The binder, a nanobody, covered a surface where helices meet the edge of a β-sheet in its target, a SnoaL-like domain-containing protein from Pseudonocardiaceae. All structures and binding effects described here were computed, not measured.

Target sequence: MQTTVHRLYAALAAGDVPAAAAVLRPDAVLHVPGTHPLAGEHAGIPAILEFLSATRARSDAGERIDVLDVLDGRDHVAVYCRVRAERGPATLDNPTVHLLRLEDDRVAEIWFHNREQAPVDAFWSGR

Starting nanobody: QVKLQQSGGGLVQPGGSLRLSCAASESIGPNSTRGWYRQAPGNQRELVATITRDGETKYADSVKGRFTISRDNAKNTVYLQMNNLEPGDTAVYYCNLEYSSDIFPSFHYWGQGTQVTVSS

Co-folded model of the target and the binder:
Amino acid sequence: MQTTVHRLYAALAAGDVPAAAAVLRPDAVLHVPGTHPLAGEHAGIPAILEFLSATRARSDAGERIDVLDVLDGRDHVAVYCRVRAERGPATLDNPTVHLLRLEDDRVAEIWFHNREQAPVDAFWSGR
Amino acid sequence: QVKLQQSGGGLVQPGGSLRLSCAASESIGPNSTRGWYRQAPGNQRELVATITRDGETKYADSVKGRFTISRDNAKNTVYLQMNNLEPGDTAVYYCNLEYSSDIFPSFHYWGQGTQVTVSS
């Protein structure tokens, strides 16, 4: 069985924007915590996909997400992962949980629950 | 969930050979790259070899000519043939699955690790 999260990640890995959009509900919302420029609410499919691409523009090679576990619940999926990124001498190594709420086999909401927010704010606030 | 199950490994004398295998629990998309990394005690995890879905390979300088990476896409499995092993090859070996594109974040999955020990 191919889970909704696997379909999303496979579409993103393929750079297949239509396939990625198909896994998101039209009214989906991404909630990014913190005080950095990318923080806040990203509502709708175009905004969510734009956020995902924006981290690449603010780092040397984009984000590398080490997926450590995927925990399926009744209506939610929690992805335990580490998010890594680099920009010159600056580095990010962020243990985090990405929580996804599903409706009708599509992603309706996403939250990032970072272990430590301050390093994340510092990294994305830099140039 | 994609899970990576490793097999192979063990104790071998210098000059010996081992074959590592790593099977993914689910069918893998077209832009997947498979790989092997290793970590000796006190060191950071380092790249050993990668292979793209199309069969393009990359090797660390220290293993070129001795190790061969291959993949069987129908079985969702990647292999590492390790020949002419040296004590410096002693490490825990981790298989890796990378989904990446030029536009979005990359996603990496890791196997549980298997010990390879080369002792004289």
């Amino acid at each position: 069985m191919q889970t909704t999260v696997h379909r999303l990640y496979a579409a993103l890995a393929a750079g297949d924007v239509p396939a990625a959009a198909a896994v998101l509900r039209p009214d989906a919302v991404l909630h990014v915590p913190g005080t950095h420029p990318l923080a806040g609410e990203h509502a709708g499919i175009p905004a969510i996909l734009e956020f995902l691409s924006a981290t690449r523009a603010r780092s040397d090679a984009g984000e590398r997400i080490d997926v450590l576990d995927v925990l399926d619940g009744r209506d939610h999926v929690a992805v335990y992962c580490r998010v890594r990124a680099e920009r010159g001498p600056a580095t990010l190594d962020n243990p985090t949980v990405h929580l996804l709420r599903l409706e009708d086999d599509r992603v309706a909401e996403i939250w990032f629950h970072n272990r430590e927010q301050a390093p994340v704010d510092a990294f994305w606030s830099g140039r | 969930q994609v899970k990576l199950q490793q097999s192979g490994g063990g104790l071998v004398q210098p000059g010996g050979s081992l074959r590592l295998s790593c099977a993914a629990s689910e069918s893998i998309g077209p832009n997947s790259t498979r790989g092997w990394y290793r970590q000796a005690p006190g060191n950071q995890r380092e790249l050993v070899a990668t292979i793209t879905r199309d069969g393009e390979t990359k090797y660390a300088d220290s293993v070129k000519g001795r190790f061969t990476i291959s993949r069987d896409n129908a079985k969702n499995t990647v292999y590492l043939q390790m020949n002419n092993l040296e004590p410096g090859d002693t490490a825990v070996y981790y298989c890796n699955l990378e989904y990446s594109s030029d536009i979005f974040p990359s996603f990496h999955y890791w196997g549980q690790g298997t010990q390879v020990t080369v002792s004289s």

Residues are numbered sequentially along each chain, without an antibody numbering scheme. At the start, the binder's CDR3 lay across the target's helical residues H6, Y9, L12, A13 and L52 and ran alongside its strand at I65 and V67. CDR1 and a little of the framework also touched the target.

## Mutant 1

S101→E/S106→N, both in CDR3, was predicted to bind far less strongly than the starting design and was dropped. Binder S101 had rested on target A13 and hydrogen-bonded to L12 and R56, while S106 had paired with the backbone of target E63 and I65. The mutant had no reliable modelled pose. Larger side chains may have crowded these close approaches, but either substitution could have been responsible.

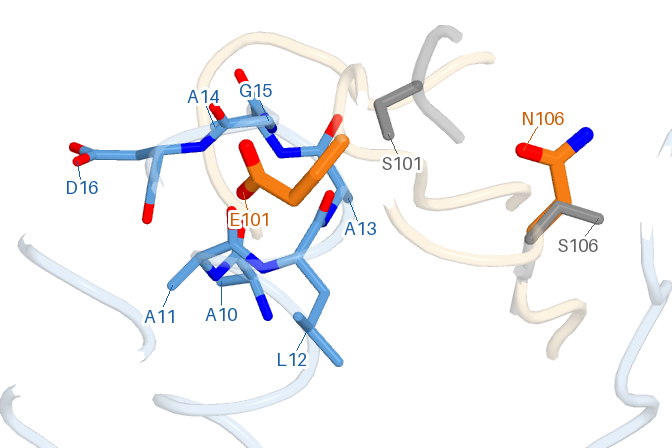
S101→E/S106→N is overlaid on the earlier pose near target L12, A13 and A14, with old side chains gray, new ones orange and target residues blue. In every panel, a dashed line is a polar contact in that particular model; only those that persist from model to model count as bonds in the text.

## Mutant 2

Under H108→N, in CDR3, predicted binding was about the same, and the starting design stayed. Asparagine lost the histidine's packing against target R64 but kept the contact with D66 and the backbone hydrogen bonds to I65 and V67. Such bonds need no particular side chain, which may explain the tolerance.

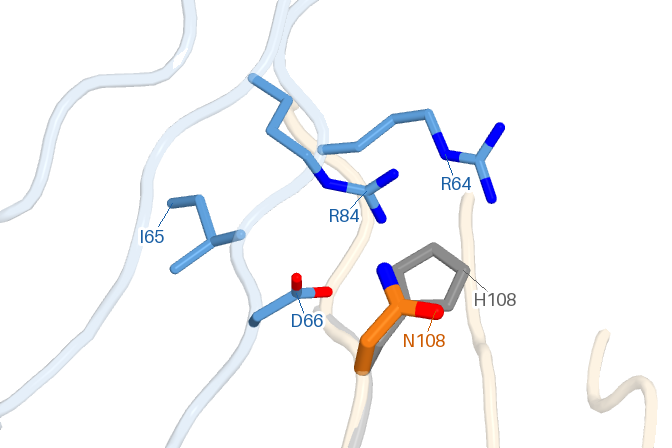
H108→N is shown with target R64, I65 and D66.

## Mutant 3

For G29→Q/N31→G, both in CDR1, the prediction was that binding improved, and this became the best design so far. Glutamine reached target A10, where glycine had made no steady contact, while position 31 gave up its hydrogen bond to the backbone of target A13. Binder E26 and Y99 also gained hydrogen bonds to target H6. Better coverage of this helix plausibly helped, though neither substitution was tested alone.

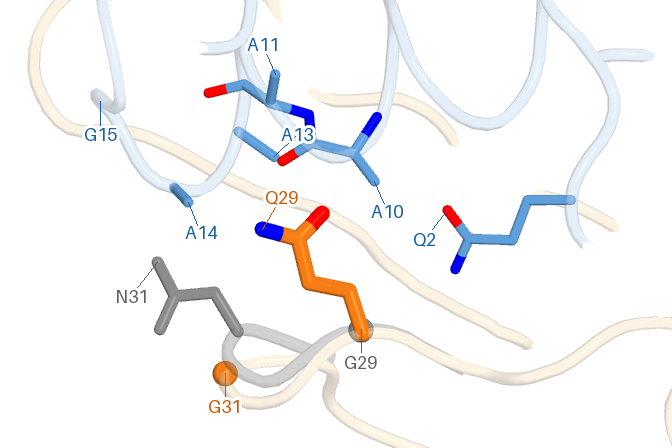
G29→Q/N31→G is shown with target A10, A13 and A14.

## Mutant 4

In the computational screen, I28→K/I103→V was predicted to weaken binding greatly, and it was set aside. In CDR1, I28 had only grazed target Q2, and lysine found no steady partner. In CDR3, valine brushed target L52, S53 and R56 as lightly as isoleucine had. These contacts explain little, but binder E26 and Y99 lost their hydrogen bonds to target H6, suggesting an indirect disturbance.

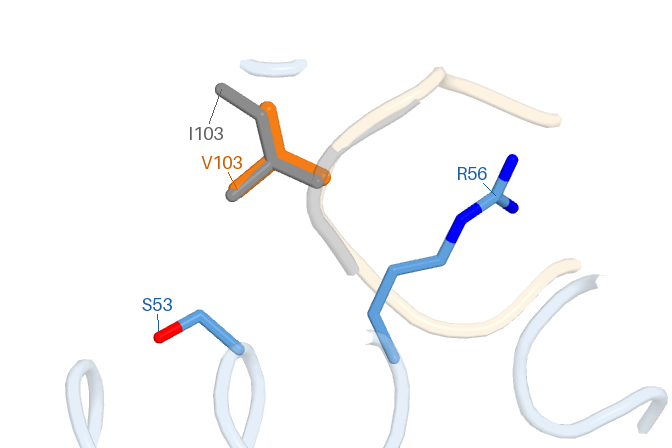
I103→V is shown with target S53 and R56.

## Mutant 5

For E26→S/F107→Y, the model expected binding to fall sharply, so neither substitution was kept. E26, in CDR1, had hydrogen-bonded to target T3 and H6, and F107, in CDR3, had packed against target Y9, L12 and I65. No dependable pose emerged. Serine may have been too short to reach the helix, or tyrosine's hydroxyl may have suited the nonpolar patch poorly.

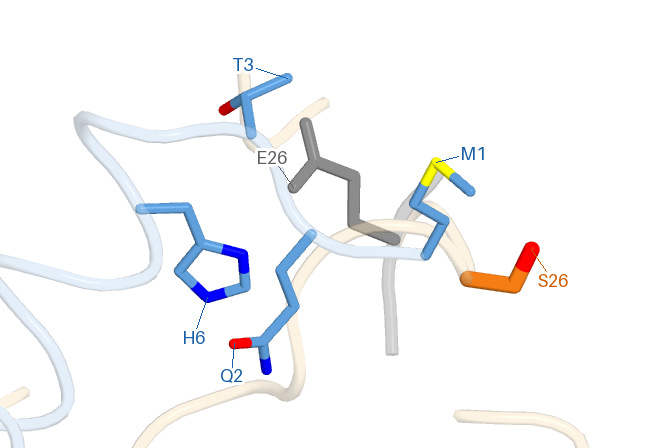
E26→S is overlaid on the earlier pose beside target Q2, T3 and H6.

## Mutant 6

S27→T/P105→F was predicted to perform better than the best design so far and replaced it. In CDR1, position 27 lost its backbone hydrogen bond to target Q2. In CDR3, phenylalanine kept proline's contacts with target L52, E63 and I65 and added Y9, L12 and A13. Binder S101 also gained hydrogen bonds to the backbone of target A13. Fuller packing between helices and strand is the likeliest explanation, although P105→F was not isolated.

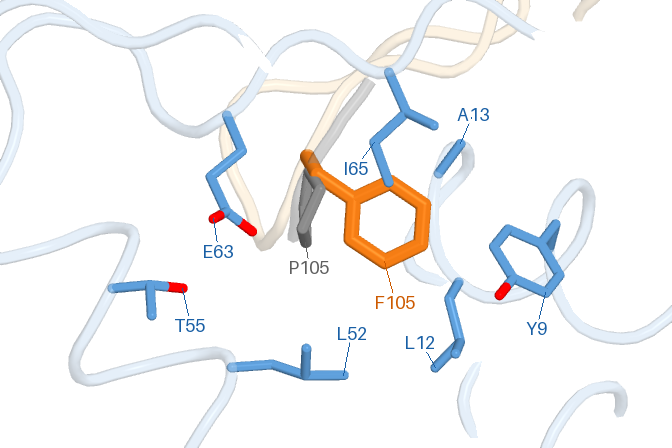
P105→F is shown among target Y9, L12, A13, L52, E63 and I65.

## Mutant 7

Y99→A/S106→I, in CDR3, was predicted to bind much less strongly than the best design so far and was discarded. Binder Y99 had covered target H6 and A10, and S106 had paired with the target strand. The mutant could not be placed with confidence. Alanine removed a broad packing surface, while branched isoleucine may have hindered the pairing.

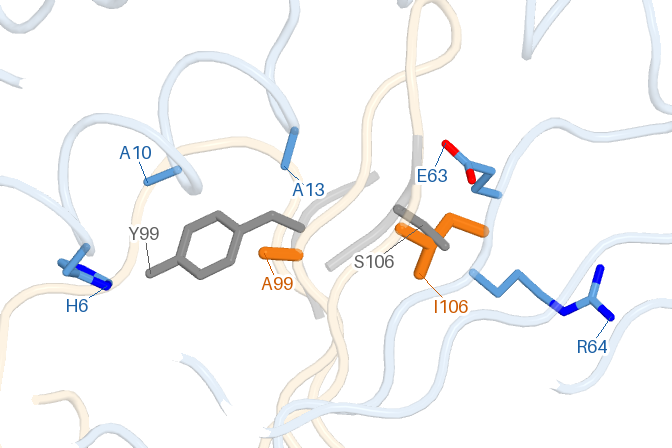
Y99→A/S106→I is shown with target H6, A10, E63 and R64.

## Mutant 8

Under I103→Y, predicted binding was far worse, so isoleucine stayed. Tyrosine kept the contact with target G15 and added packing on A14 and a backbone hydrogen bond to R56. However, binder D102 lost its salt bridge to target R56, and F104 lost contact with target V17. The large ring appears to have gained its own contacts at the expense of its CDR3 neighbours.

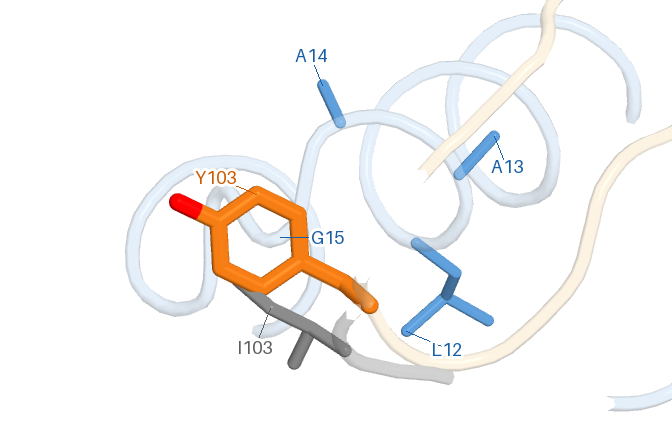
I103→Y is shown with target L12, A13, A14 and G15.

## Mutant 9

For F105→I/S106→N, modelled binding deteriorated severely, and the pair was dropped. Binder F105 had spanned the hydrophobic patch around target L12, L52 and I65, with S106 bonded to the adjoining strand. No convincing pose remained. Isoleucine may have filled that space less well, but S106→N had already appeared in another mutant that lost its pose.

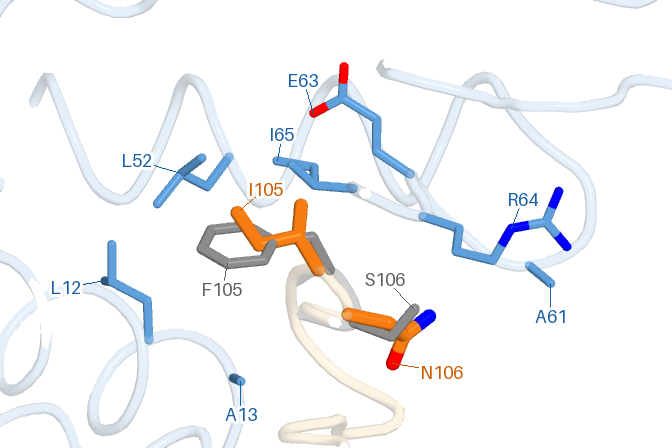
F105→I/S106→N is shown with target L12, L52, E63 and I65.

## Mutant 10

D102→S/S106→I was predicted to weaken binding greatly and was not carried forward. Binder D102 had formed a salt bridge with target R56, which neutral serine cannot make, and isoleucine again put bulk where S106 had met the target strand. With no trustworthy pose, the two effects could not be separated.

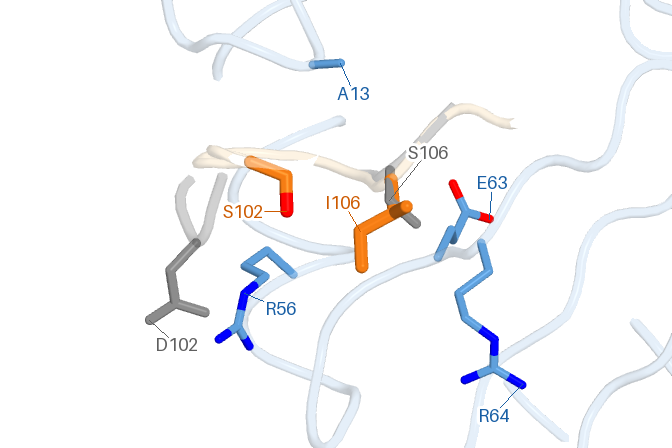
D102→S/S106→I is shown with target R56, E63 and R64.

## Mutant 11

For H108→Q, the model expected binding to hold, and histidine was retained. Glutamine preserved the backbone bonds to target I65 and V67, lost the packing on R64 and gained a hydrogen bond to D66. As with asparagine, the backbone seemed to matter more than the choice of polar side chain.

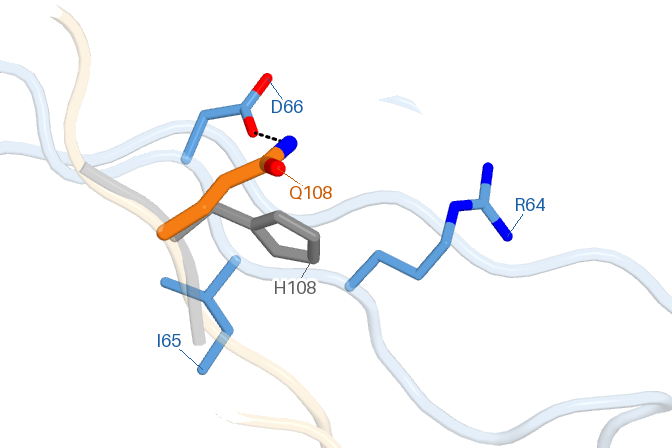
H108→Q is shown with target R64, I65 and D66.

## Mutant 12

D102→W/F104→W was predicted to perform far worse than the best design so far and was rejected. At binder position 102, the salt bridge to target R56 gave way to a backbone hydrogen bond. W104 still packed on target L12, L49 and L52, touched G15 and hydrogen-bonded to S53, but no longer reached V17. Binder F105 also lost target Y9. The missing charge, the extra bulk or both may have been costly.

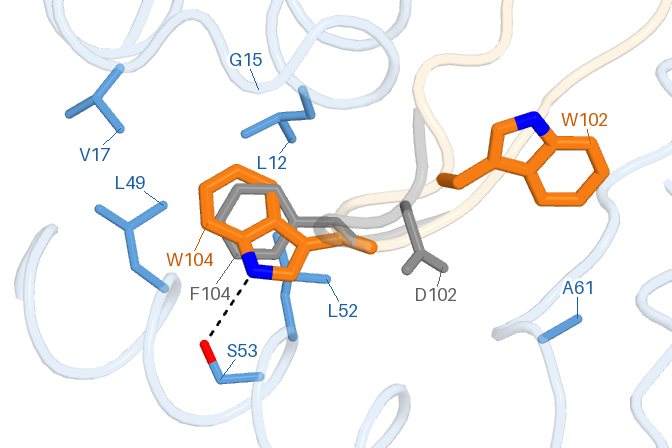
D102→W/F104→W is shown with target L12, G15, V17, L49, L52 and S53.

## Mutant 13

F104→D/S106→N was predicted to bind much less strongly than the best design so far, which stood. Binder F104 had sat among target L12, V17, L49, L52 and S53, and S106 against the strand. The model found no reliable pose. Burying a carboxylate among nonpolar groups is generally costly, though the recurring S106→N prevents assigning the loss to it.

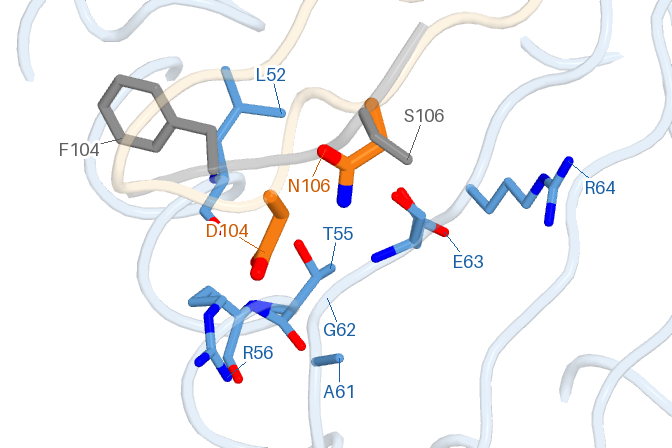
F104→D/S106→N is overlaid on the earlier pose near target L52, R56, E63 and R64.

## Mutant 14

Under S100→V, in CDR3, predicted binding was worse, so serine stayed. It had only skimmed target A13, and valine made no steady contact. Next door, binder S101 lost its backbone pairing with target A13 and its packing on A14, while F104 lost target V17. The branched side chain may have shifted the loop, so even a residue with little direct contact could matter.

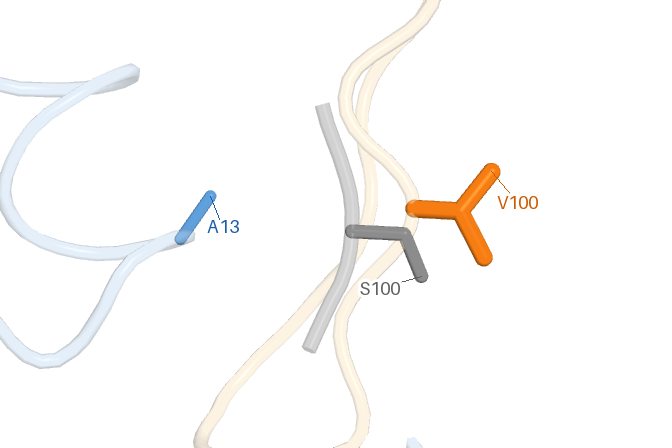
S100→V is shown with target A13.

## Mutant 15

For F104→V/S106→T, computed binding deteriorated sharply, and both substitutions were discarded. Again no pose was dependable. Valine is nonpolar but may have been too short to replace the ring of F104 between target L12, V17 and L52. Threonine keeps serine's hydroxyl but adds a branch that might have disturbed the pairing with target E63 and I65.

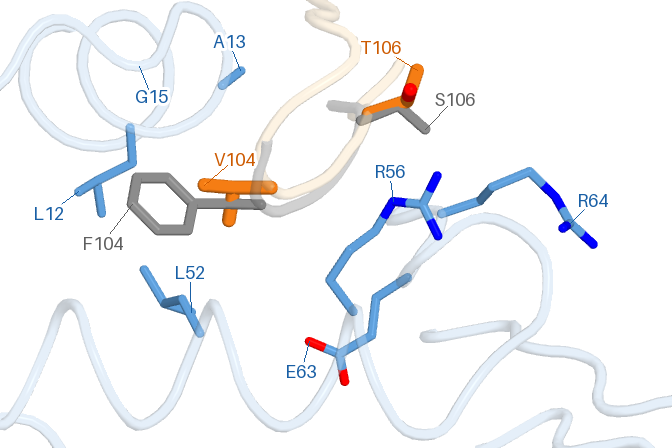
F104→V/S106→T is shown with target L12, L52, E63 and R64.

## Mutant 16

F107→L was predicted to strengthen binding and became the best design so far. Phenylalanine had packed on target Y9, I65 and V67, whereas leucine kept Y9 and I65 and exchanged V67 for A10. This substitution came alone, so the gain belonged to it. A smaller, more flexible hydrophobic side chain perhaps fitted better between helix and strand.

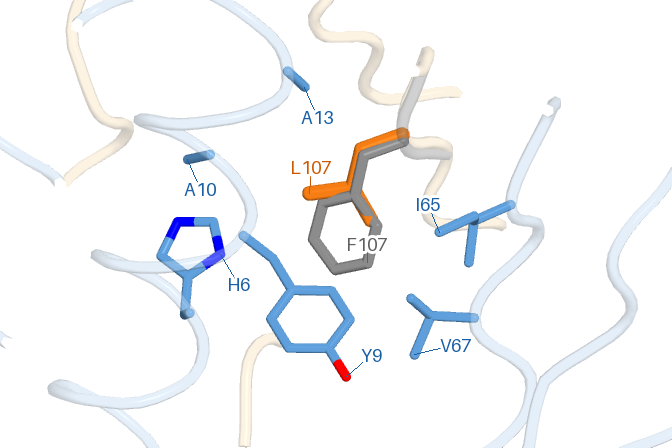
F107→L is shown with target Y9, A10, I65 and V67.

## Mutant 17

For Y109→T, in CDR3, the model expected binding to fall, and tyrosine was kept. It had packed on target H6 and V67 and hydrogen-bonded to H6, whereas threonine only grazed V67. Binder Q29 also lost target H6, and L107 lost target A10. Threonine offered a hydroxyl but apparently lacked the reach to link helix and strand.

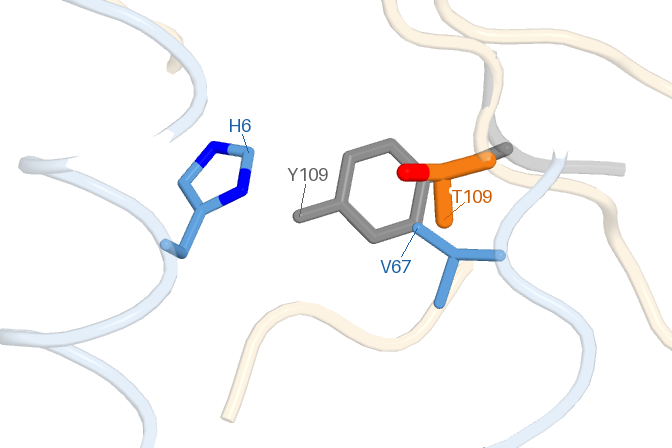
Y109→T is shown with target H6 and V67.

## The design and its target

The best design overall was mutant 16, carrying S27→T/G29→Q/N31→G/P105→F/F107→L. It was predicted to bind far better than the starting nanobody, with a confidently modelled interface.

Final sequence: QVKLQQSGGGLVQPGGSLRLSCAASETIQPGSTRGWYRQAPGNQRELVATITRDGETKYADSVKGRFTISRDNAKNTVYLQMNNLEPGDTAVYYCNLEYSSDIFFSLHYWGQGTQVTVSS

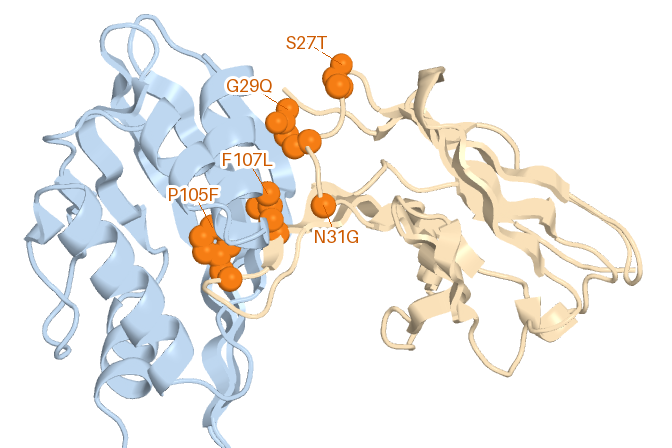
The final complex is shown with the target pale blue, the binder pale orange and side chains that differ from the start as orange spheres.

The predictions favored a hydrophobic CDR3 core fitted to the target's helices and strand. Binder F104 lay against target L12, V17, L49 and L52, F105 against L12, A13, L52 and I65, and L107 against Y9, A10 and I65. Phenylalanine was the favored residue at 104 and 105, on evidence from paired substitutions, while leucine alone outperformed it at 107.

Around that core, the predictions favored long side chains on the target's H6 helix, supplied by binder Q29, Y99 and Y109, and an acidic residue at 102 facing target R56. Binder positions 106 and 108 paired with the target strand through their backbones, with framework Q1 and W110 bonding to target D69 and D66 nearby. Position 108 accepted histidine, asparagine or glutamine. Serine remained the safest choice at 106, since every mutant that replaced it lost its pose, although each carried a second substitution.

The clearest things to avoid, by these predictions, were a bulky ring at binder position 103, a branched hydrophobic residue at 100 and a short side chain at 109. Each weakened predicted binding on its own, and each cost contacts elsewhere in the interface.